# Reading the interface between a minibinder and a DUF7716 protein

Our target is a DUF7716 domain-containing protein from Gammaproteobacteria, or possibly one domain of it: MKKMQGFTNLFSTVNSHTDNDWVYTKMDKWEEEPGNAIFYLISEEEIDDLEEDDKTVENSAGELIPKSLEKENVETWLDVQTLQAIFEVIQKKVTAPDNDILIRAINHYREYDDFMEG

Our starting binder has 91 residues: GPKIKLSEQNRRALNAVKKALQKFGRLKAKNPNDPVKVREALEALGARVAEVFRRHDLSPEFIERILALIEAEFGAMGASFEDFLEFAARN

A model of the two together, with the target as the first chain:
């Protein structure tokens, strides 16, 4: 499990990550202050291992999360492959995109299951 | 054309199905010469997707969208969508 503090750290971590793992976050913090949100990169194999050790709980969305994150009530956000695709689409159209356009692209994808084109 | 905004239930169901598909794909890739393990993974996928459809209040149109996603992924990986439907229908 990898903790990423703030959107800039998420962006750099996701761009160098090779496995298709899932990112979890506190959804209220993402909605309120996305630039300063906290993200957790967690593989499904890691969730399976934790479940075998009785170290998972269900969150409010009915998903298994690490018991260590129960009080944060993290939810599934996006997988690495989808994030990389979102960033690639924006980077082909906008030179050196700032965090604000990347955040808008992420919110668009989450709302429509489709890319923001510009 | 106009894009339809996902409800919270639709998004959660879609994510659950995507995770289940990824698990099936990994198990299939890890066991290329073990048809029993691949069949067990396919049965588990069918049962899981049936559960997702029961737990969420999904329209028939959105269920068809999820099934189309699964069919496209199965075409790419060479898995039997007909067998998946049979296993899902058992649950």
């Amino acid at each position: 499990m990898k903790k990423m503090q703030g959107f800039t750290n998420l962006f750099s971590t996701v761009n160098s990550h090779t496995d298709n793992d899932w990112v979890y976050t506190k959804m209220d913090k993402w909605e309120e202050e996305p630039g300063n949100a906290i993200f957790y990169l967690i593989s499904e194999e890691e969730i399976d291992d934790l479940e075998e050790d009785d170290k998972t709980v269900e969150n409010s969305a009915g998903e298994l999360i690490p018991k260590s994150l129960e009080k944060e009530n993290v939810e599934t956000w996006l997988d690495v492959q989808t994030l990389q695709a979102i960033f690639e689409v924006i980077q082909k159209k906008v030179t050196a995109p700032d965090n604000d356009i990347l955040i808008r692209a992420i919110n668009h994808y989450r709302e429509y299951d489709d890319f923001m084109e510009g | 054309g106009p894009k339809i905004k996902l409800s919270e239930q639709n998004r959660r169901a879609l994510n659950a199905v995507k995770k289940a598909l990824q698990k099936f794909g990994r198990l299939k890739a890890k066991n290329p010469n073990d048809p029993v393990k691949v069949r067990e993974a396919l049965e588990a996928l069918g049962a899981r997707v049936a559960e997702v459809f029961r737990r969420h209040d999904l329209s028939p149109e959105f269920i068809e969208r999820i099934l189309a996603l699964i069919e496209a992924e199965f075409g790419a990986m060479g898995a039997s969508f007909e067998d998946f439907l049979e296993f899902a229908a058992r649950n």

Let's look at the site. The target's strands present Trp22, Tyr24 and Thr76. One helix supplies the acidic Glu44, Glu45 and Asp48, while another stretch runs from Tyr109 through Arg110 and Glu111 to Asp113 in a loop. The binder lays helix 1 across this surface, with its opening loop and helix 3 also reaching in.

All the structures and binding outcomes here are computed predictions, not measurements. We compare each design with the best so far, which I'll call the reference, and keep replacements only when they improve on it.

## The opening loop and the charged face

We begin with two binder replacements, lysine 5 to leucine and lysine 18 to threonine. Lys5, in the loop, touches target Glu111 and Tyr112, forming a salt bridge with the glutamate. Lys18, on helix 1, rests against target Trp22 and pairs with Asp113. The replacements leave us with a weaker predicted binder. Both new side chains keep the packing, but neither can form a salt bridge. That probably explains the cost, though we can't divide it between them.

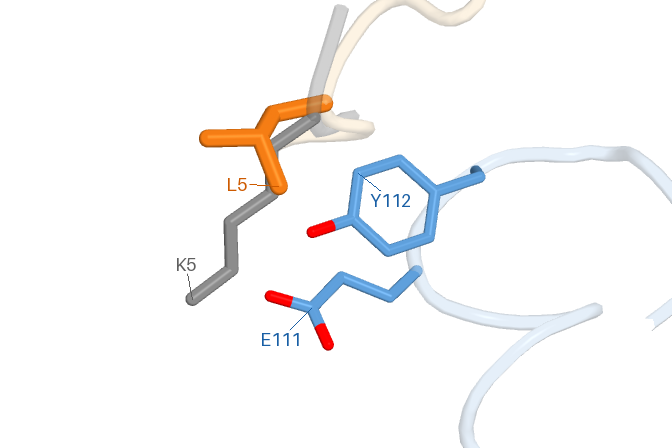
Lysine 5 to leucine beside target Glu111 and Tyr112, with the old side chain gray, the new one orange and target residues blue. In every panel, a dashed line is a polar contact in that particular model; the text follows the consensus of the predictions, so the two can differ.

Now take lysine 19 to aspartate with lysine 30 to tyrosine, both on helix 1. Lys19 lies against target Trp22, Glu44 and Thr76 and hydrogen-bonds to Tyr24 and Thr76, while Lys30 only grazes target Glu45. Honestly, this prediction looks like a large step backward. No reliable pose emerges, so we have no new contacts to read. I suspect the short, negative aspartate suits this acidic neighborhood poorly, but the tyrosine may contribute.

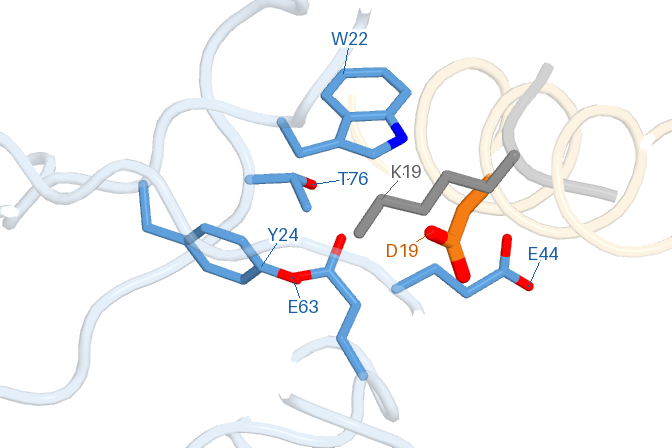
Lysine 19 to aspartate, with target Trp22, Tyr24, Glu44 and Thr76.

What about arginine 11 to glutamine? This helix 1 arginine touches target Arg110 and hydrogen-bonds to its backbone, putting two positive charges close together. Benchmarked against the reference, the design ranks about equally for predicted binding. Glutamine still touches and hydrogen-bonds to Arg110. Elsewhere, binder Asn15 gains hydrogen bonds and binder Lys3 loses them, so the changes may simply cancel.

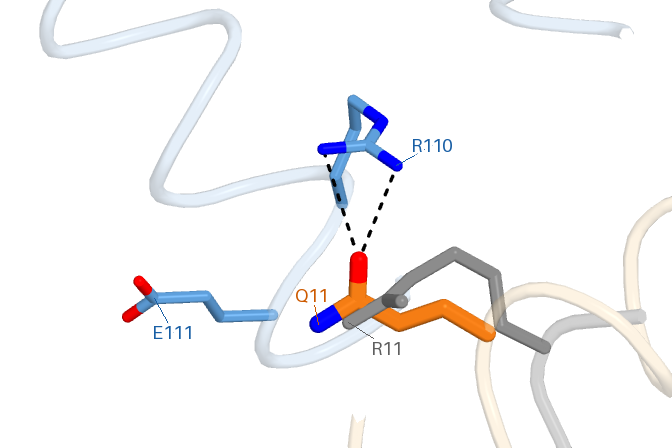
Arginine 11 to glutamine, near target Arg110 and Glu111.

Next come arginine 26 to histidine, on helix 1, and arginine 65 to lysine, on helix 3. The arginines form salt bridges with target Glu45 and Asp113, respectively. The pair leaves the binder about equally good in the model. His26 has no lasting contact, and Lys65 just brushes target Tyr112 and Asp113. Compensation may come from binder Lys19, now paired with target Glu63, and binder Gln22, now hydrogen-bonded to the backbone of target Asn20.

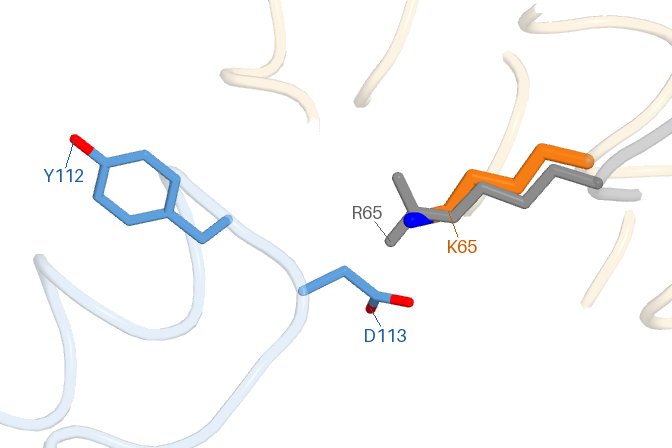
Arginine 65 to lysine, beside target Tyr112 and Asp113.

## Helix 1 over the target's strands

Consider asparagine 15 to histidine. Asn15 sits in the middle of the binding face, against target Trp22 and Thr76. Honestly, the modeled mutant looks like an improvement. Histidine touches the same residues, so the contacts alone don't explain it; perhaps its flat ring fills the space beside the tryptophan better than a small amide. We carry His15 forward in a new reference.

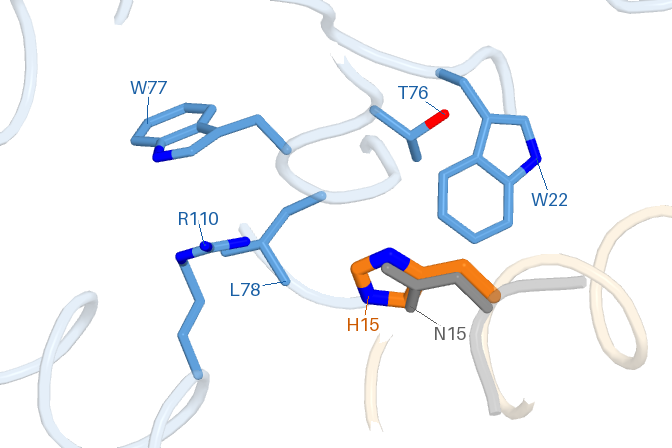
Asparagine 15 to histidine, among target Trp22, Thr76, Trp77 and Leu78.

One helical turn earlier, we have arginine 12 to isoleucine. Arg12 rests on target Ala61 and forms a salt bridge with Glu75. Against the reference, predicted binding ranks about level. Isoleucine keeps the alanine contact and gives up the bridge, suggesting that this charge pair adds little. That is common where water competes for both charges.

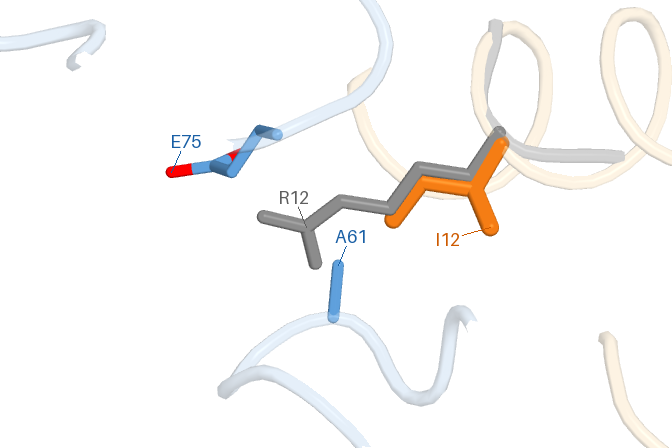
Arginine 12 to isoleucine, with target Ala61 and Glu75.

Now we combine leucine 14 to histidine with lysine 19 to glutamate. Leu14, on helix 1, touches target Asp113, and Lys19 has its hydrogen bonds to target Tyr24 and Thr76. These replacements leave a far weaker predicted binder. The pose is different: His14 meets target Gly62, Glu63 and the backbone of Ala61, while Glu19 pairs with target Arg110. Reversing the charge at 19 plausibly disfavors the original arrangement, although neither replacement is isolated.

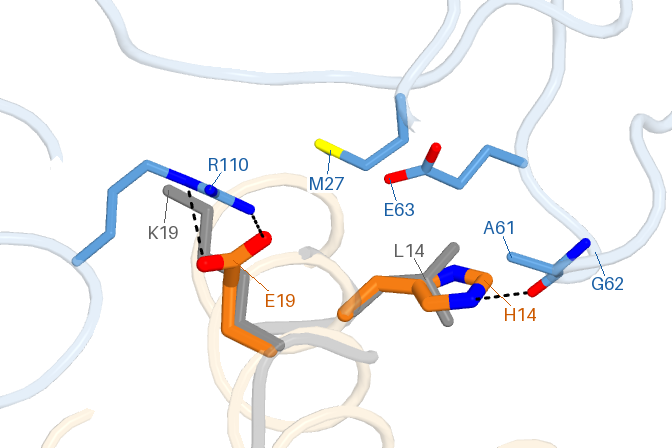
Lysine 19 to glutamate and leucine 14 to histidine, with the old binder laid onto the new pose near target Ala61, Gly62, Glu63 and Arg110.

Another helix 1 pair is lysine 18 to glutamate and arginine 26 to methionine. In this reference, Lys18 leans on target Trp22, and Arg26 bridges to target Glu45. Frankly, the prediction looks like a major setback. The model cannot place the binder with confidence. Removing two positive charges and adding a negative one probably makes the helix a poor match for this acidic surface.

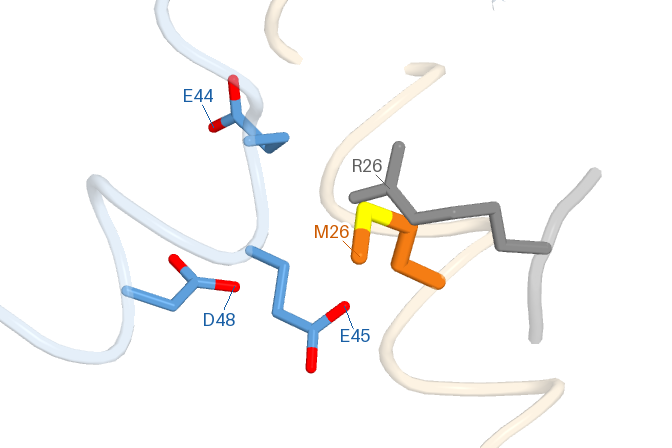
Arginine 26 to methionine, with target Glu44, Glu45 and Asp48.

## Around target Arg110 and Tyr112

Back in the binder's opening loop, take lysine 3 to methionine. Lys3 touches target Tyr112, pairs with Asp114, and hydrogen-bonds to His108 and the backbone of Phe115. Set against the reference, the design ranks about the same for computed binding. Methionine just rests against target His108 and Tyr112. Either that packing compensates, or polar contacts from a presumably mobile chain end are worth little.

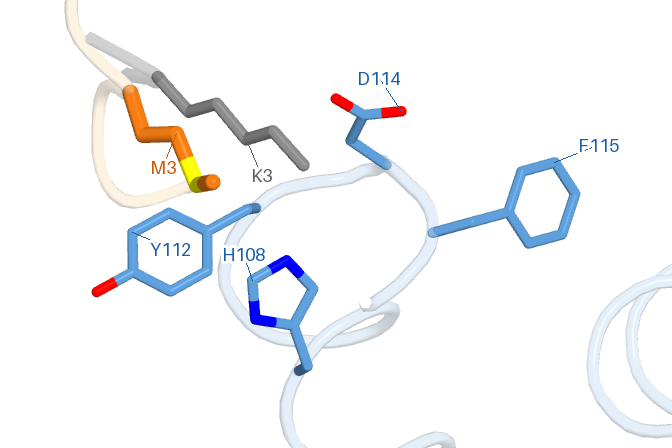
Lysine 3 to methionine, near target His108, Tyr112, Asp114 and Phe115.

We return to arginine 11 to glutamine, now with His15 in the binder. Arg11 still lies against target Arg110 and bonds to its backbone. This time the replacement leaves predicted binding weaker. Glutamine hydrogen-bonds to Arg110 but no longer packs against it, and binder Leu6 loses touch with target Asp113. The neighboring Asn15 gained hydrogen bonds in the earlier design, so tolerance for glutamine may depend on what occupies position 15.

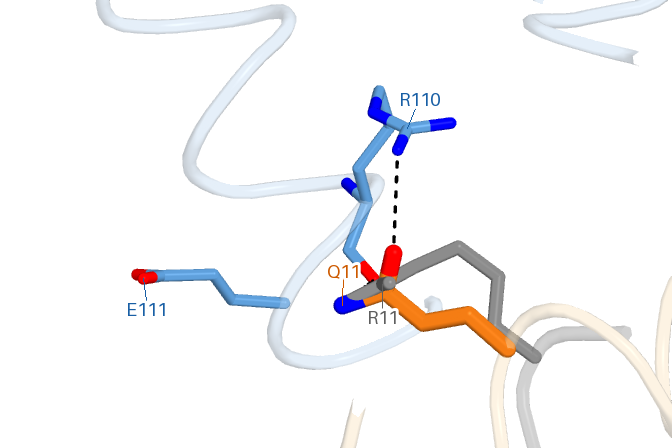
Arginine 11 to glutamine, beside target Arg110 and Glu111.

## Target Trp22 and its acidic surroundings

Here is lysine 18 to glutamate on its own, at a position resting on target Trp22. Honestly, the modeled mutant looks like a step backward. Glutamate keeps that contact, which points toward charge as the problem: a carboxylate is a less natural partner for an aromatic ring with acids nearby. The drop is smaller than when binder Arg26 changes too, hinting that the arginine matters there.

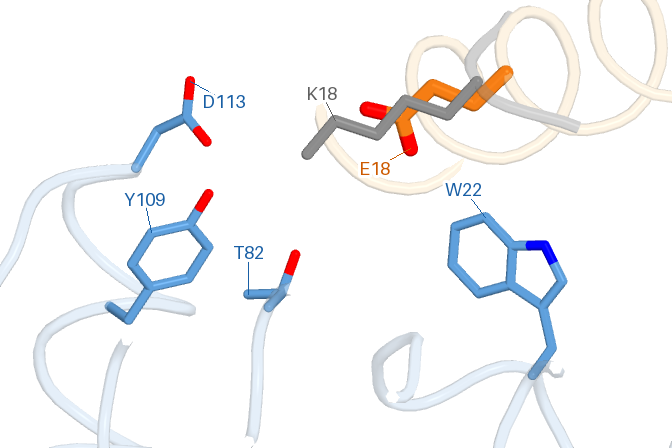
Lysine 18 to glutamate, with target Trp22, Thr82, Tyr109 and Asp113.

The next design joins lysine 5 to isoleucine with glutamine 22 to methionine. Lys5 pairs with target Glu111, and the binder's Gln22, on helix 1, touches and hydrogen-bonds to the target's Trp22. Benchmarked against the reference, it ranks lower for predicted binding. Isoleucine touches only target Tyr112, methionine lies against target Asn20 and Trp22, and binder Arg26 lets go of target Glu45. Nonpolar packing apparently doesn't repay the lost polar interactions.

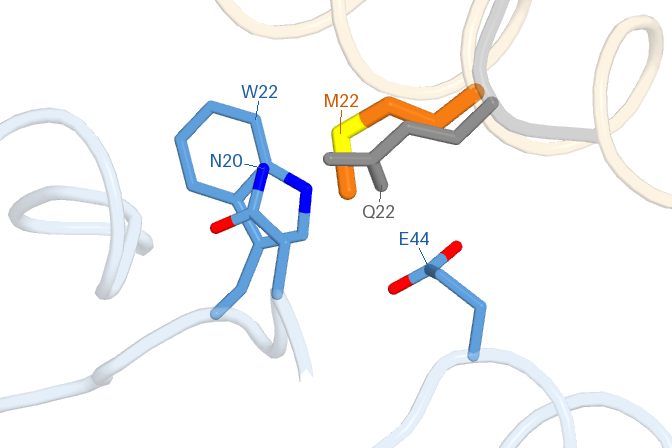
Glutamine 22 to methionine, near target Asn20, Trp22 and Glu44.

Now try arginine 12 to lysine, where the arginine contacts target Ala61 and Glu75. This leaves an about equally good binder, by prediction. Lysine stays on Ala61 but makes no salt bridge, despite its charge. That agrees with the isoleucine result: the Glu75 pairing seems dispensable.

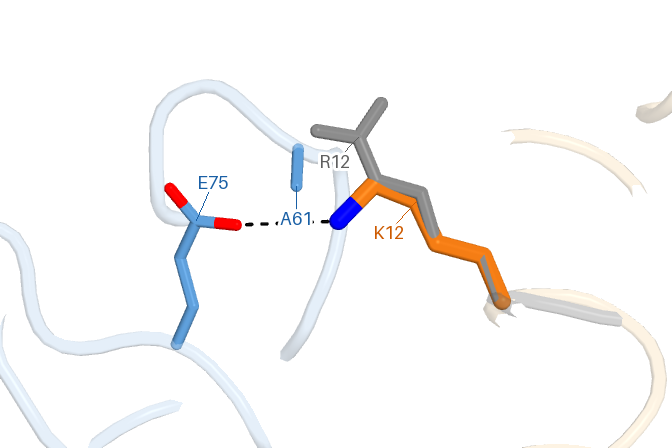
Arginine 12 to lysine, beside target Ala61 and Glu75.

Then we have lysine 19 to asparagine. Remember that Lys19 reaches target Trp22, Tyr24, Glu44 and Thr76. In the model, this mutant looks like a loss. Asparagine retains only the Trp22 contact. Binder His15 gains hydrogen bonds to target Thr76, while binder Lys5 loses its salt bridge. Since even a neutral replacement costs something, position 19 probably needs lysine's reach and positive tip, beyond simply avoiding an acid.

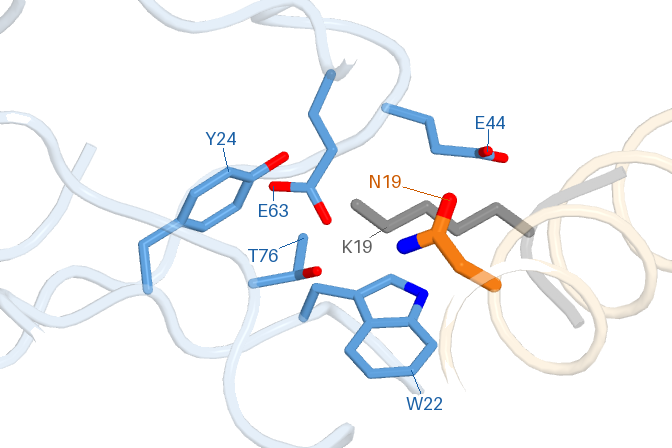
Lysine 19 to asparagine, among target Trp22, Tyr24, Glu44 and Thr76.

## The flanks, from target Glu45 to Asp113

At opposite ends of the binding face, take lysine 5 to threonine and lysine 30 to arginine. Lys5 contacts target Glu111 and Tyr112, and Lys30 hardly reaches target Glu45. Compared with the reference, the design ranks about equally for predicted binding. Threonine touches Glu111 without a salt bridge, and binder Lys3 loses its bridge to target Asp114, but Arg30 forms one with Glu45. A gain at one end may offset losses at the other.

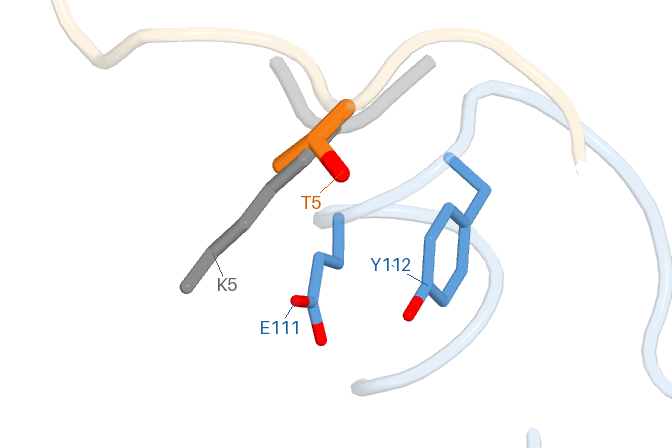
Lysine 5 to threonine, with target Glu111 and Tyr112.

Next is leucine 14 to lysine with phenylalanine 62 to tyrosine. Leu14 lies against target Asp113, while Phe62, on helix 3, makes no consistent target contact. Together they leave a stronger predicted binder. Lys14 forms a salt bridge with Asp113 and hydrogen-bonds to target Tyr109, and Tyr62 touches and hydrogen-bonds to the same aspartate. Giving that carboxylate polar partners is the likely benefit, though we can't credit either replacement alone. Binder Ser7 and His15 also gain contacts, while binder Lys3 sheds some. Both replacements join His15 in the reference.

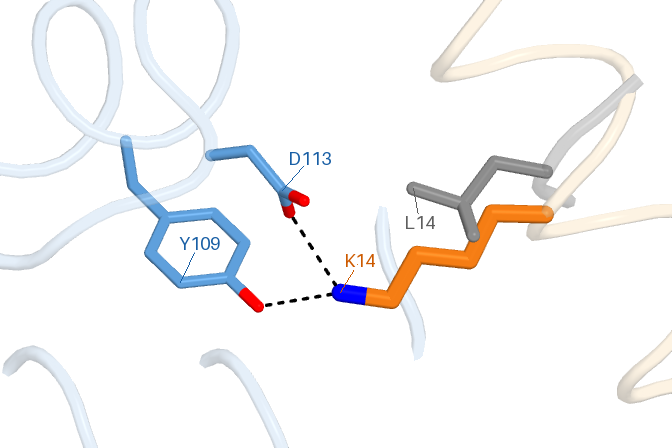
Leucine 14 to lysine, beside target Tyr109 and Asp113.

From there, consider serine 7 to tyrosine and arginine 26 to valine, both on helix 1. Ser7 hydrogen-bonds to target Glu111. Arg26 now lies along target Glu44 and Glu45 and pairs with Asp48. Honestly, the prediction looks like a long step backward. Tyrosine touches Glu111 without the hydrogen bond, valine has no stable contact, and binder Lys5 loses its salt bridge. Losing Arg26 was tolerated in the design with histidine there, so the bulky tyrosine or valine's poor fit in helices may matter too.

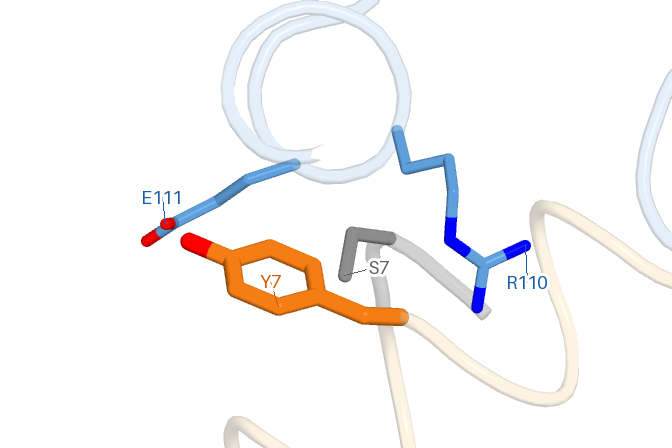
Serine 7 to tyrosine, near target Arg110 and Glu111.

Now we pair glutamine 22 to tryptophan with tyrosine 62 to lysine. Binder Gln22 hydrogen-bonds to target Trp22 and the Asn20 backbone, and binder Tyr62 to target Asp113. Against the reference, this design ranks lower for modeled binding. The new tryptophan touches target Asn20, Trp22 and Asp79, and Lys62 forms a salt bridge with Asp113. These contacts apparently can't replace the original hydrogen bonds and tyrosine's packing, though either position could be responsible.

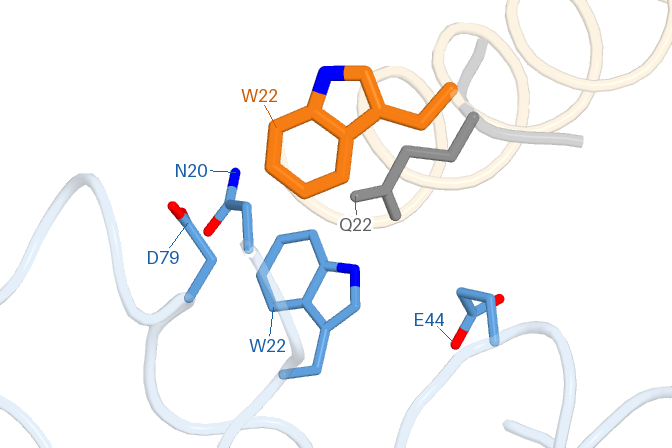
Glutamine 22 to tryptophan, with target Asn20, Trp22, Glu44 and Asp79.

At the start of helix 1, take leucine 6 to proline. In this reference, Leu6 has no persistent contact with the target. The replacement leaves predicted binding about as good as before. Proline has none either, and its ring is probably tolerated because a helix's first turn doesn't need the backbone hydrogen that proline lacks.

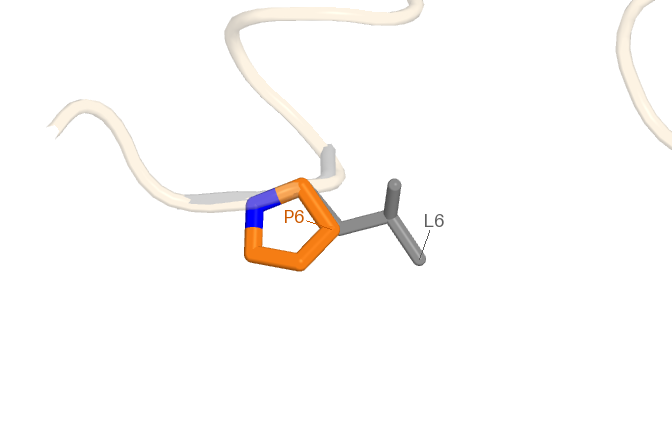
Leucine 6 to proline, with no target residue close enough to draw.

## The interface as a whole

The best design carries asparagine 15 to histidine, leucine 14 to lysine and phenylalanine 62 to tyrosine, and it ranks far above the start for predicted binding.

Here is its sequence: GPKIKLSEQNRRAKHAVKKALQKFGRLKAKNPNDPVKVREALEALGARVAEVFRRHDLSPEYIERILALIEAEFGAMGASFEDFLEFAARN

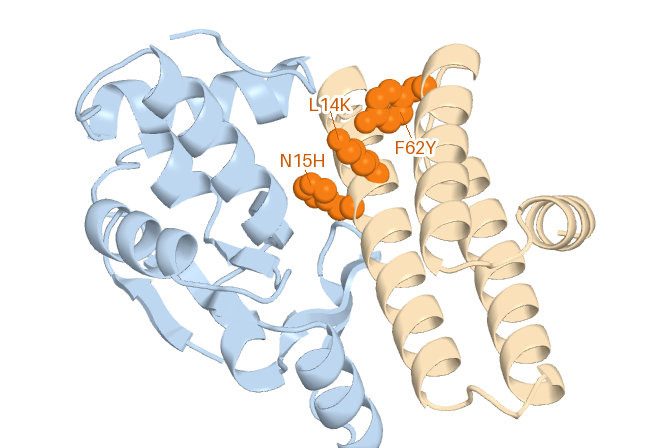
The final complex, with the target pale blue, the binder pale orange and side chains that differ from the start as orange spheres.

So what does this target want? At the center, the predictions favor a helix that surrounds target Trp22, with histidine at binder position 15 and lysines at 18 and 19. In the best design, Lys18 also reaches target Asp79 and Thr82, while Lys19 hydrogen-bonds to target Tyr24 and Thr76. With His15 present, arginine is preferred over glutamine at binder position 11.

Around target Asp113, they favor hydrogen-bond donors, with binder Lys14 and Tyr62 together joining Arg65. They also lean toward keeping the binder's polar Ser7 and Gln22, though that evidence comes from paired replacements, and the case for its Lys5 and Arg26 is mixed. Binder positions 3, 6 and 12 tolerate the replacements tried.

What the predictions disfavor is acid at binder position 18 or 19, a shorter side chain at 19, and designs that trade hydrogen bonds at 7 or 22 for bulk. The preferred surface is largely positive and polar, with side chains long enough to reach the target's acids and hydroxyls.